# Redesigning a nanobody against a Tyzzerella HPt domain-containing protein

The target was the HPt domain-containing protein from Tyzzerella sp. An114: MPMILKELSEILNIDLATTVARFGNNEMLFVRFIKKFPNDKTYSALCEAVENKDYKAIETSAHTLKGIAANLGLSEIQSFSDNIVIAVRNEKYDDIGELFVTLKSVYQKAIDAISCLE

The starting nanobody, numbered sequentially along its chain: EVKLVESGGGLVQPGGSLRLSCAASGSGSDMDAMGWYRQTPGKQRDLVADIYDDGDINYGDSVKGRFTISRDNTKNTVYLQMNSLKPEDTAVYYCYGVGEYAQMYWGQGTQVTVSS

The predicted pose of the binder on its target:
């Protein structure tokens, strides 16, 4: 079902004014880049790192995903990616599994909503 | 730190041509998008043209058919060929780039003046 940018922002809690300003107040440019987000390989790299319990790769991938999410105004993904970075840096490795389940949920919500964007 | 450096601006007669260049300095990565905005004093920046890593290209309505955007093979440099220039094209032209992690960069601008 088609969706306009304002509806997407309400579903995903995107601060459109601040976010689009980062893209030179160019909504079309922002829409182009948020539509590319599901194709970004950082999330799949994080998934693989979690599977392998490769904590350096987990930190790297989660930190990158946090940055992408921040630039696109995807505040939930940004926050839960940051939680994983913090867990690795504090050597709380047993927490990562549960934190990743939460991130996976907000990630799936985001890509489902973005797939409906006009 | 990535910086974008424009060149090729200047003074030209109506009907003339200029070629702008913009290069990412200090970058080890390709830009997913590069393009040009222009601004006249007291007005907001207007899209002139941009080009994406998949080769898709957009032009502003006022420059379509007269301007051509292109990129080099390294994707670090974008060019704007400006033909059939009009006094209305007079502006500061700003290069921009968007990196693979959606980070946005702006150049300092280069003046283009179309006047007899």
């Amino acid at each position: 079902m088609p969706m306009i940018l304002k509806e997407l922002s309400e579903i995903l809690n995107i601060d459109l004014a601040t976010t689009v300003a980062r893209f030179g107040n160019n909504e079309m440019l922002f829409v182009r880049f948020i539509k590319k987000f599901p194709n970004d390989k950082t999330y799949s790299a994080l998934c693989e790192a979690v599977e392998n319990k490769d904590y350096k790769a987990i930190e790297t991938s989660a930190h990158t995903l946090k940055g992408i999410a921040a630039n696109l105004g995807l505040s939930e993904i940004q926050s839960f990616s940051d939680n994983i970075v913090i867990a690795v840096r504090n050597e709380k490795y047993d927490d990562i599994g549960e934190l990743f389940v939460t991130l996976k949920s907000v990630y799936q919500k985001a890509i489902d909503a973005i797939s409906c964007l006009e | 730190e990535v910086k974008l450096v424009e060149s090729g601006g200047g003074l030209v007669q109506p009907g003339g041509s200029l070629r702008l260049s913009c290069a990412a300095s200090g970058s080890g990565s390709d830009m997913d998008a590069m393009g040009w905005y222009r601004q006249t004093p007291g007005k907001q920046r207007d899209l002139v043209a941009d080009i994406y890593d998949d080769g898709d290209i957009n032009y502003g309505d006022s420059v379509k058919g007269r301007f051509t955007i292109s990129r080099d093979n390294t994707k670090n440099t974008v060019y704007l060929q400006m033909n059939s220039l009009k006094p209305e094209d007079t502006a500061v032209y700003y290069c921009y780039g968007v990196g693979e992690y959606a980070q946005m960069y702006w150049g300092q601008g280069t003046q283009v003046t179309v006047s007899s």

Nothing was measured in a lab: the structures came from a prediction model, whose assessment of the interface decided each outcome.

## Round 1: Q to R at position 103, M to R at position 104

With these two CDR3 substitutions, predicted affinity decreased, so the starting design remained the baseline. The binder's M104 had rested against the target's F23 and L29. R104 kept F23 and hydrogen-bonded to the target's N71 and R22 backbone, but it left L29 and brought a positive charge near R22. That repulsion may have outweighed the new contacts. Position 103 only grazed the target's N71 either way.

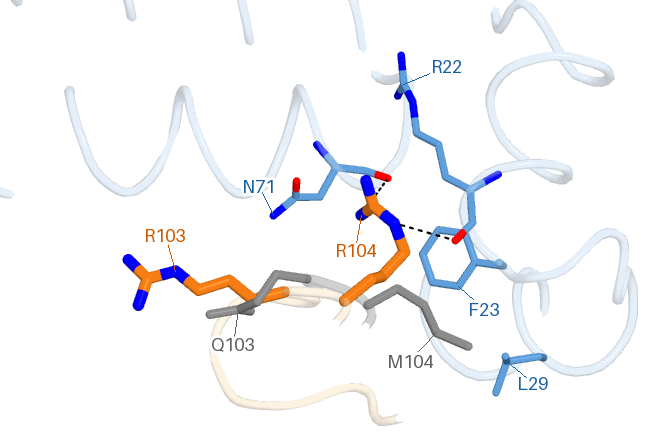
Q to R at position 103 and M to R at position 104, with old side chains gray, new ones orange and target R22, F23, L29 and N71 blue. These views use one predicted model apiece and draw its polar contacts as dashes; the text counts only contacts that most of the models share.

## Round 2: Y to R at position 101

This CDR3 substitution left computed binding about the same, and the baseline stood. Like the tyrosine, R101 lay against the target's T64 and I68 and made a backbone hydrogen bond to N71. Arginine's long carbon stem could apparently stand in for the ring.

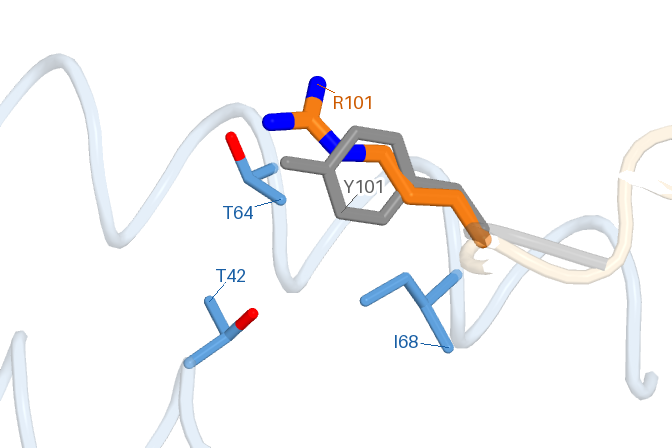
Y to R at position 101, beside target T42, T64 and I68.

## Round 3: E to R at position 100, Q to K at position 103

Predicted affinity increased, and this CDR3 pair entered the baseline. The binder's E100 had hovered near the target's D40, acid beside acid, whereas R100 formed a salt bridge with it. K103 still only brushed the target's N71, and the binder's M104 picked up a contact with target G24. The charge reversal was the likelier cause, though it was not tested alone.

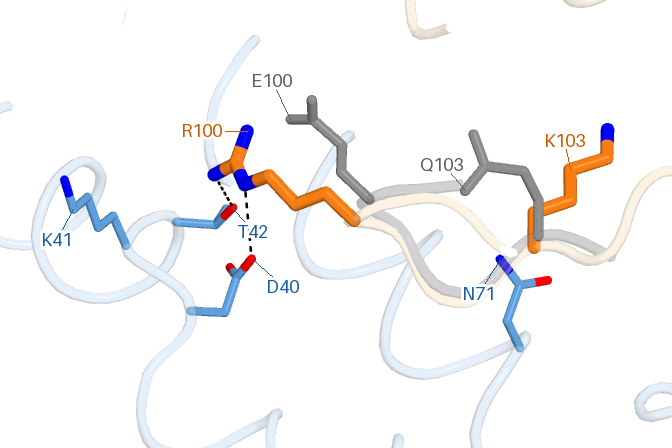
E to R at position 100 and Q to K at position 103, near target D40 and N71.

## Round 4: R to G at position 100

Computed binding went down sharply, so R100 stayed. Glycine could not bridge to the target's D40, and the losses spread: the binder's D32 let go of target K36, and its M104 left target G24. Arginine may have helped seat the whole nanobody, and glycine may also have loosened the loop.

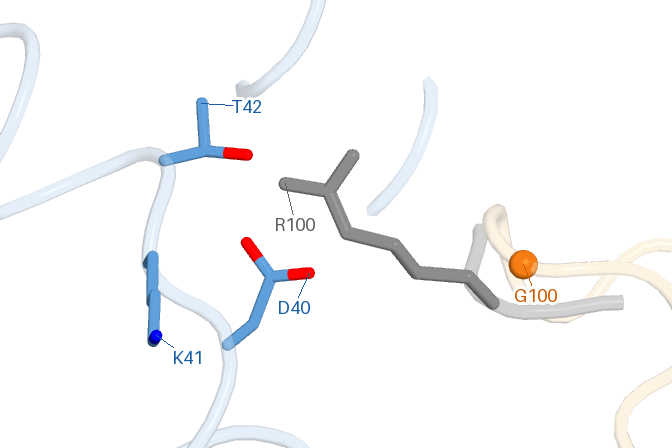
R to G at position 100, near target D40, K41 and T42.

## Round 5: V to L at position 98, Y to F at position 101

By the model, this CDR3 variant was far less likely to bind, and it was dropped. The binder's V98 had nestled against target L29 and F33, and its Y101 against T64 and I68, but the variant could not be placed reliably. Since position 101 had tolerated arginine, crowding by the larger leucine is a reasonable but untested guess.

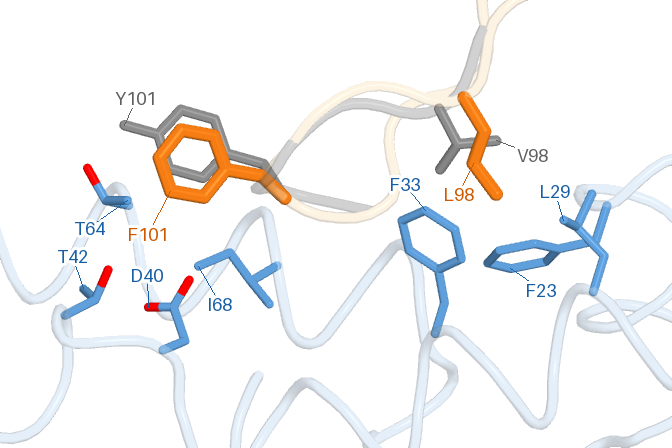
V to L at position 98 and Y to F at position 101, with target L29, F33, T64 and I68.

## Round 6: R to D at position 100, Y to H at position 101

Predicted affinity fell steeply, leaving the baseline unchanged. H101 preserved the tyrosine's contacts, but D100 lost the bridge to the target's D40. As in round 4, the binder's D32 and M104 also parted from target K36 and G24. That repeated pattern pointed to position 100, where an acid is a poor partner for D40.

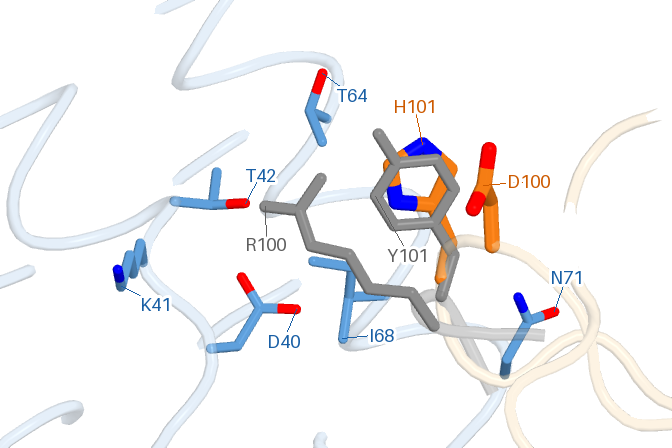
R to D at position 100 and Y to H at position 101, near target D40, T64, I68 and N71.

## Round 7: D to W at position 32, D to N at position 50

These substitutions, in CDR1 and CDR2, caused a large decrease in predicted affinity and were discarded. The binder's D32 had touched target F33 and formed a salt bridge with K36, while its D50 had scarcely reached target N26. No dependable pose emerged. A bulky, neutral tryptophan cannot make that bridge, although either change could have contributed.

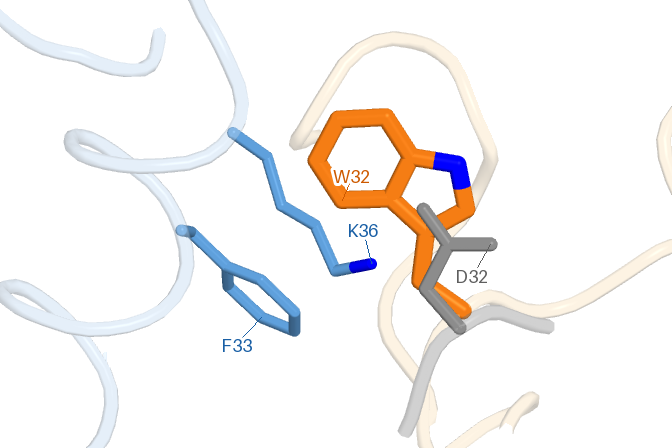
D to W at position 32, beside target F33 and K36.

## Round 8: D to R at position 54, R to G at position 100

The model judged this variant much less likely to bind, and the baseline held. The binder's D54, in CDR2, had paired with target R32, and its R100 with target D40. The new pose was too uncertain to read. R54 might repel the target's R32, but glycine at position 100 had already been very costly alone.

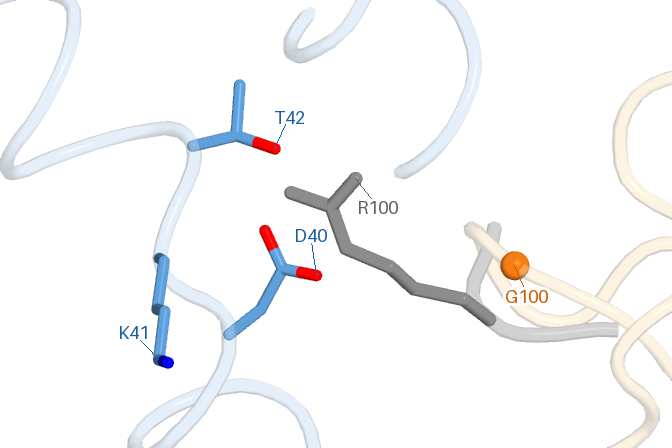
R to G at position 100 near target D40, K41 and T42, with the variant laid onto the earlier design's pose.

## Round 9: D to N at position 32, Y to N at position 101

Computed binding dropped heavily, and neither substitution was kept. The neutral N32 still touched the target's F33 but lost K36. N101 retained the backbone hydrogen bond to target N71, yet seemed too short to cover T64 and I68. Both positions gave something up, so their shares of the loss were unclear.

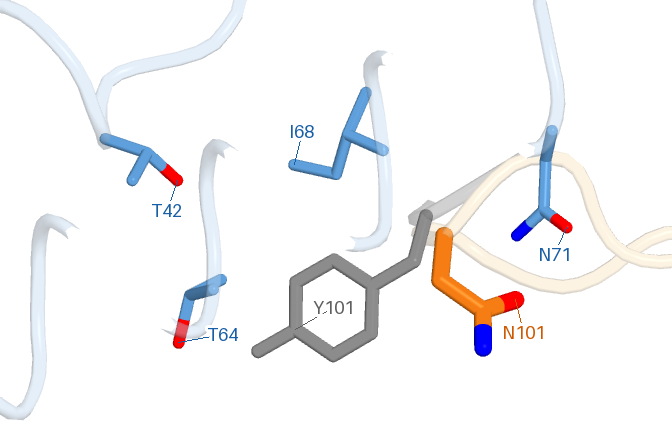
Y to N at position 101, near target T64, I68 and N71.

## Round 10: Y to G at position 52, Y to K at position 101

A large fall in predicted affinity ruled this pair out. K101 kept the tyrosine's contacts. In CDR2, however, the binder's Y52 had lain across target L29 and R32, and glycine hardly reached R32. The binder's D32 and D54 lost their salt bridges, while its D50 gained one with target R32. Removing the ring at position 52 probably let the interface shift.

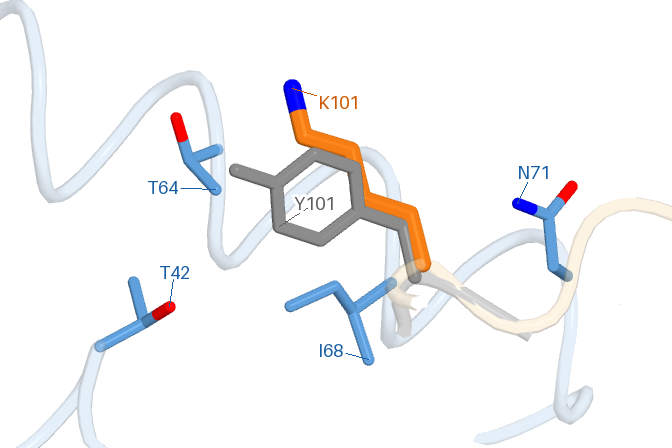
Y to K at position 101, beside target T64, I68 and N71.

## Round 11: K to S at position 103, M to V at position 104

Computed binding went down, and the baseline stayed. The binder's M104 had spanned target F23, G24 and L29, but the shorter valine reached only F23. S103, like the lysine, just skimmed the target's N71, making lost hydrophobic coverage the more plausible explanation.

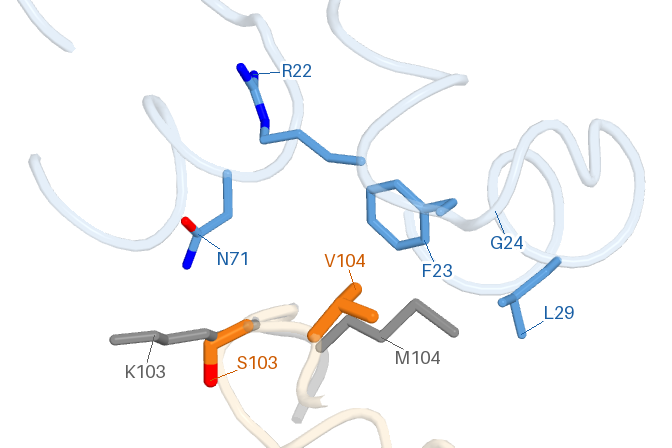
K to S at position 103 and M to V at position 104, with target F23, G24, L29 and N71.

## Round 12: D to N at position 54, R to V at position 100

This variant was less likely to bind, by the model, and was set aside. N54 gave up the salt bridge to target R32, and V100 the one to target D40. Even so, the decline was milder than with glycine or aspartate at position 100. Valine, being neither very flexible nor acidic, may have disturbed the loop less.

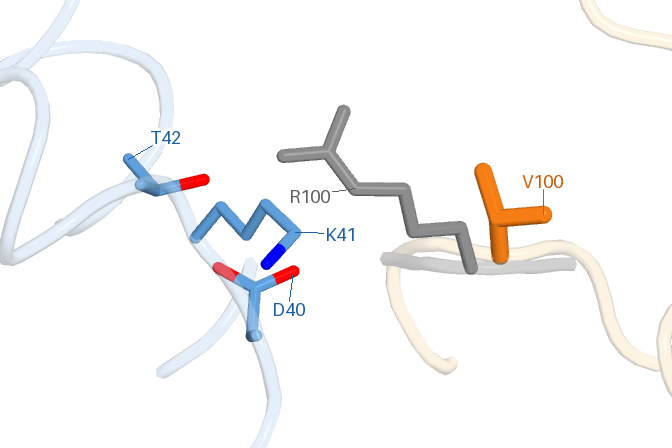
R to V at position 100, near target D40, K41 and T42.

## Round 13: G to N at position 99

Predicted affinity increased, and this CDR3 substitution joined the baseline. Both residues made only glancing contact with the target's F33, so the contacts did not explain the gain. Replacing glycine may have steadied the loop.

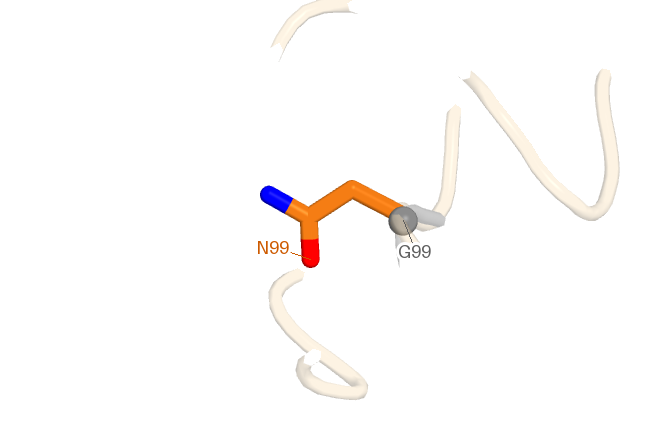
G to N at position 99, with no target residue close enough to be drawn.

## Round 14: D to Q at position 56, N to W at position 99

Computed binding went down markedly, so both were rejected. In CDR2, Q56 lost the aspartate's salt bridge to target R32, although the binder's D53 gained one. W99 added no real contact with target F33, and the neighboring R100 lost its bridge to target D40. The bulky ring may have distorted CDR3, but its effect could not be separated from the lost charge.

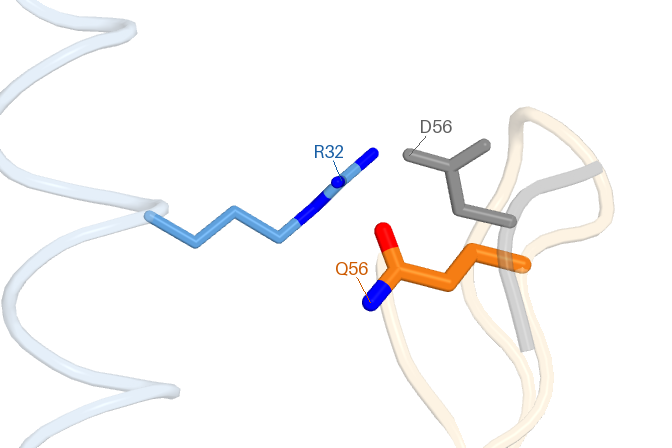
D to Q at position 56, beside target R32.

## Round 15: Y to H at position 52, D to Y at position 54

Predicted affinity held about level, and the baseline was retained. H52 gave up the target's L29 but still lay against R32 and added a hydrogen bond to it. Y54 made no lasting contact. The salt bridge from position 54 to target R32 thus looked dispensable, at least with histidine at position 52.

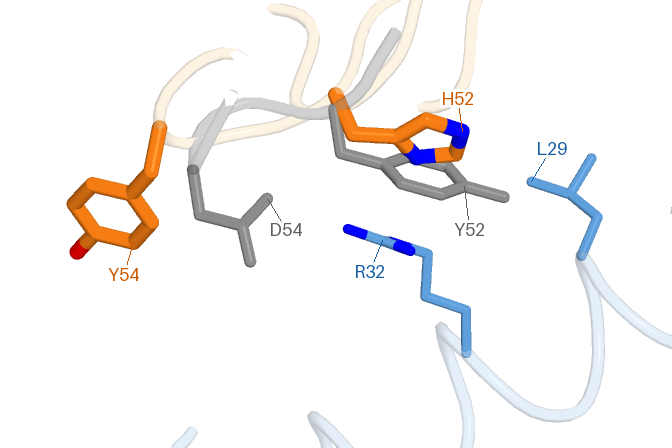
Y to H at position 52 and D to Y at position 54, near target L29 and R32.

## Round 16: M to F at position 34, D to Q at position 50

Computed binding went up, and the pair became part of the baseline. Where D50 had fallen short, the longer Q50 hydrogen-bonded to the target's N26. The binder's N58 and V98 gained contacts with target M28 and L29, respectively, while its M104 lost target G24. Position 34, in CDR1, had no steady target contact before or after, so any contribution from it was probably indirect.

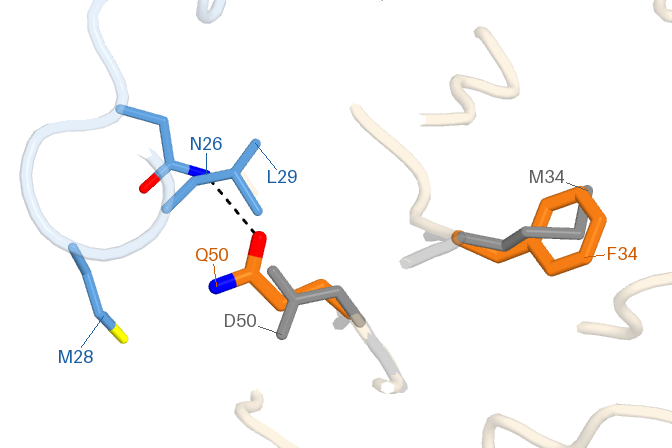
M to F at position 34 and D to Q at position 50, with target N26, M28 and L29.

## The final design

The round 16 design was the best overall, with a confidently modelled interface and much higher predicted affinity than the start. It carried M to F at position 34, D to Q at position 50, G to N at position 99, E to R at position 100 and Q to K at position 103.

Its sequence: EVKLVESGGGLVQPGGSLRLSCAASGSGSDMDAFGWYRQTPGKQRDLVAQIYDDGDINYGDSVKGRFTISRDNTKNTVYLQMNSLKPEDTAVYYCYGVNRYAKMYWGQGTQVTVSS

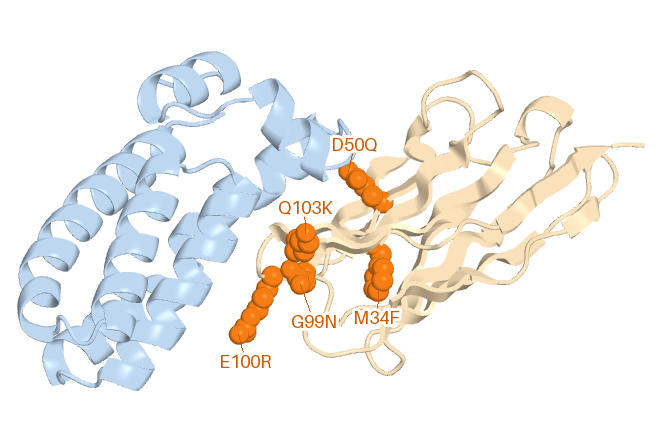
The final complex, with the target pale blue, the binder pale orange and side chains that differ from the start as orange spheres.

## What this target wants

The predictions favor hydrophobic cover for the target's F23, L29 and F33, supplied by the binder's A33, Y52, Y96, V98 and M104. Position 101 seems to need enough length to reach target T64 and I68, with arginine serving as well as tyrosine.

Around that patch, they favor complementary charges: binder D32 and D53 facing target K36, D56 facing target R32, and R100 facing target D40. The R100 bridge was missing from the final model, so arginine's value may go beyond that pairing. Binder Q50 suits target N26, N99 beat glycine, and position 54 appears more forgiving.

The clearest thing to avoid is glycine at position 100. Paired substitutions also argue, less directly, against an acid there, neutral residues at 32 or 56, glycine at 52, extra bulk at 98, tryptophan at 99, and a short or positively charged side chain at 104.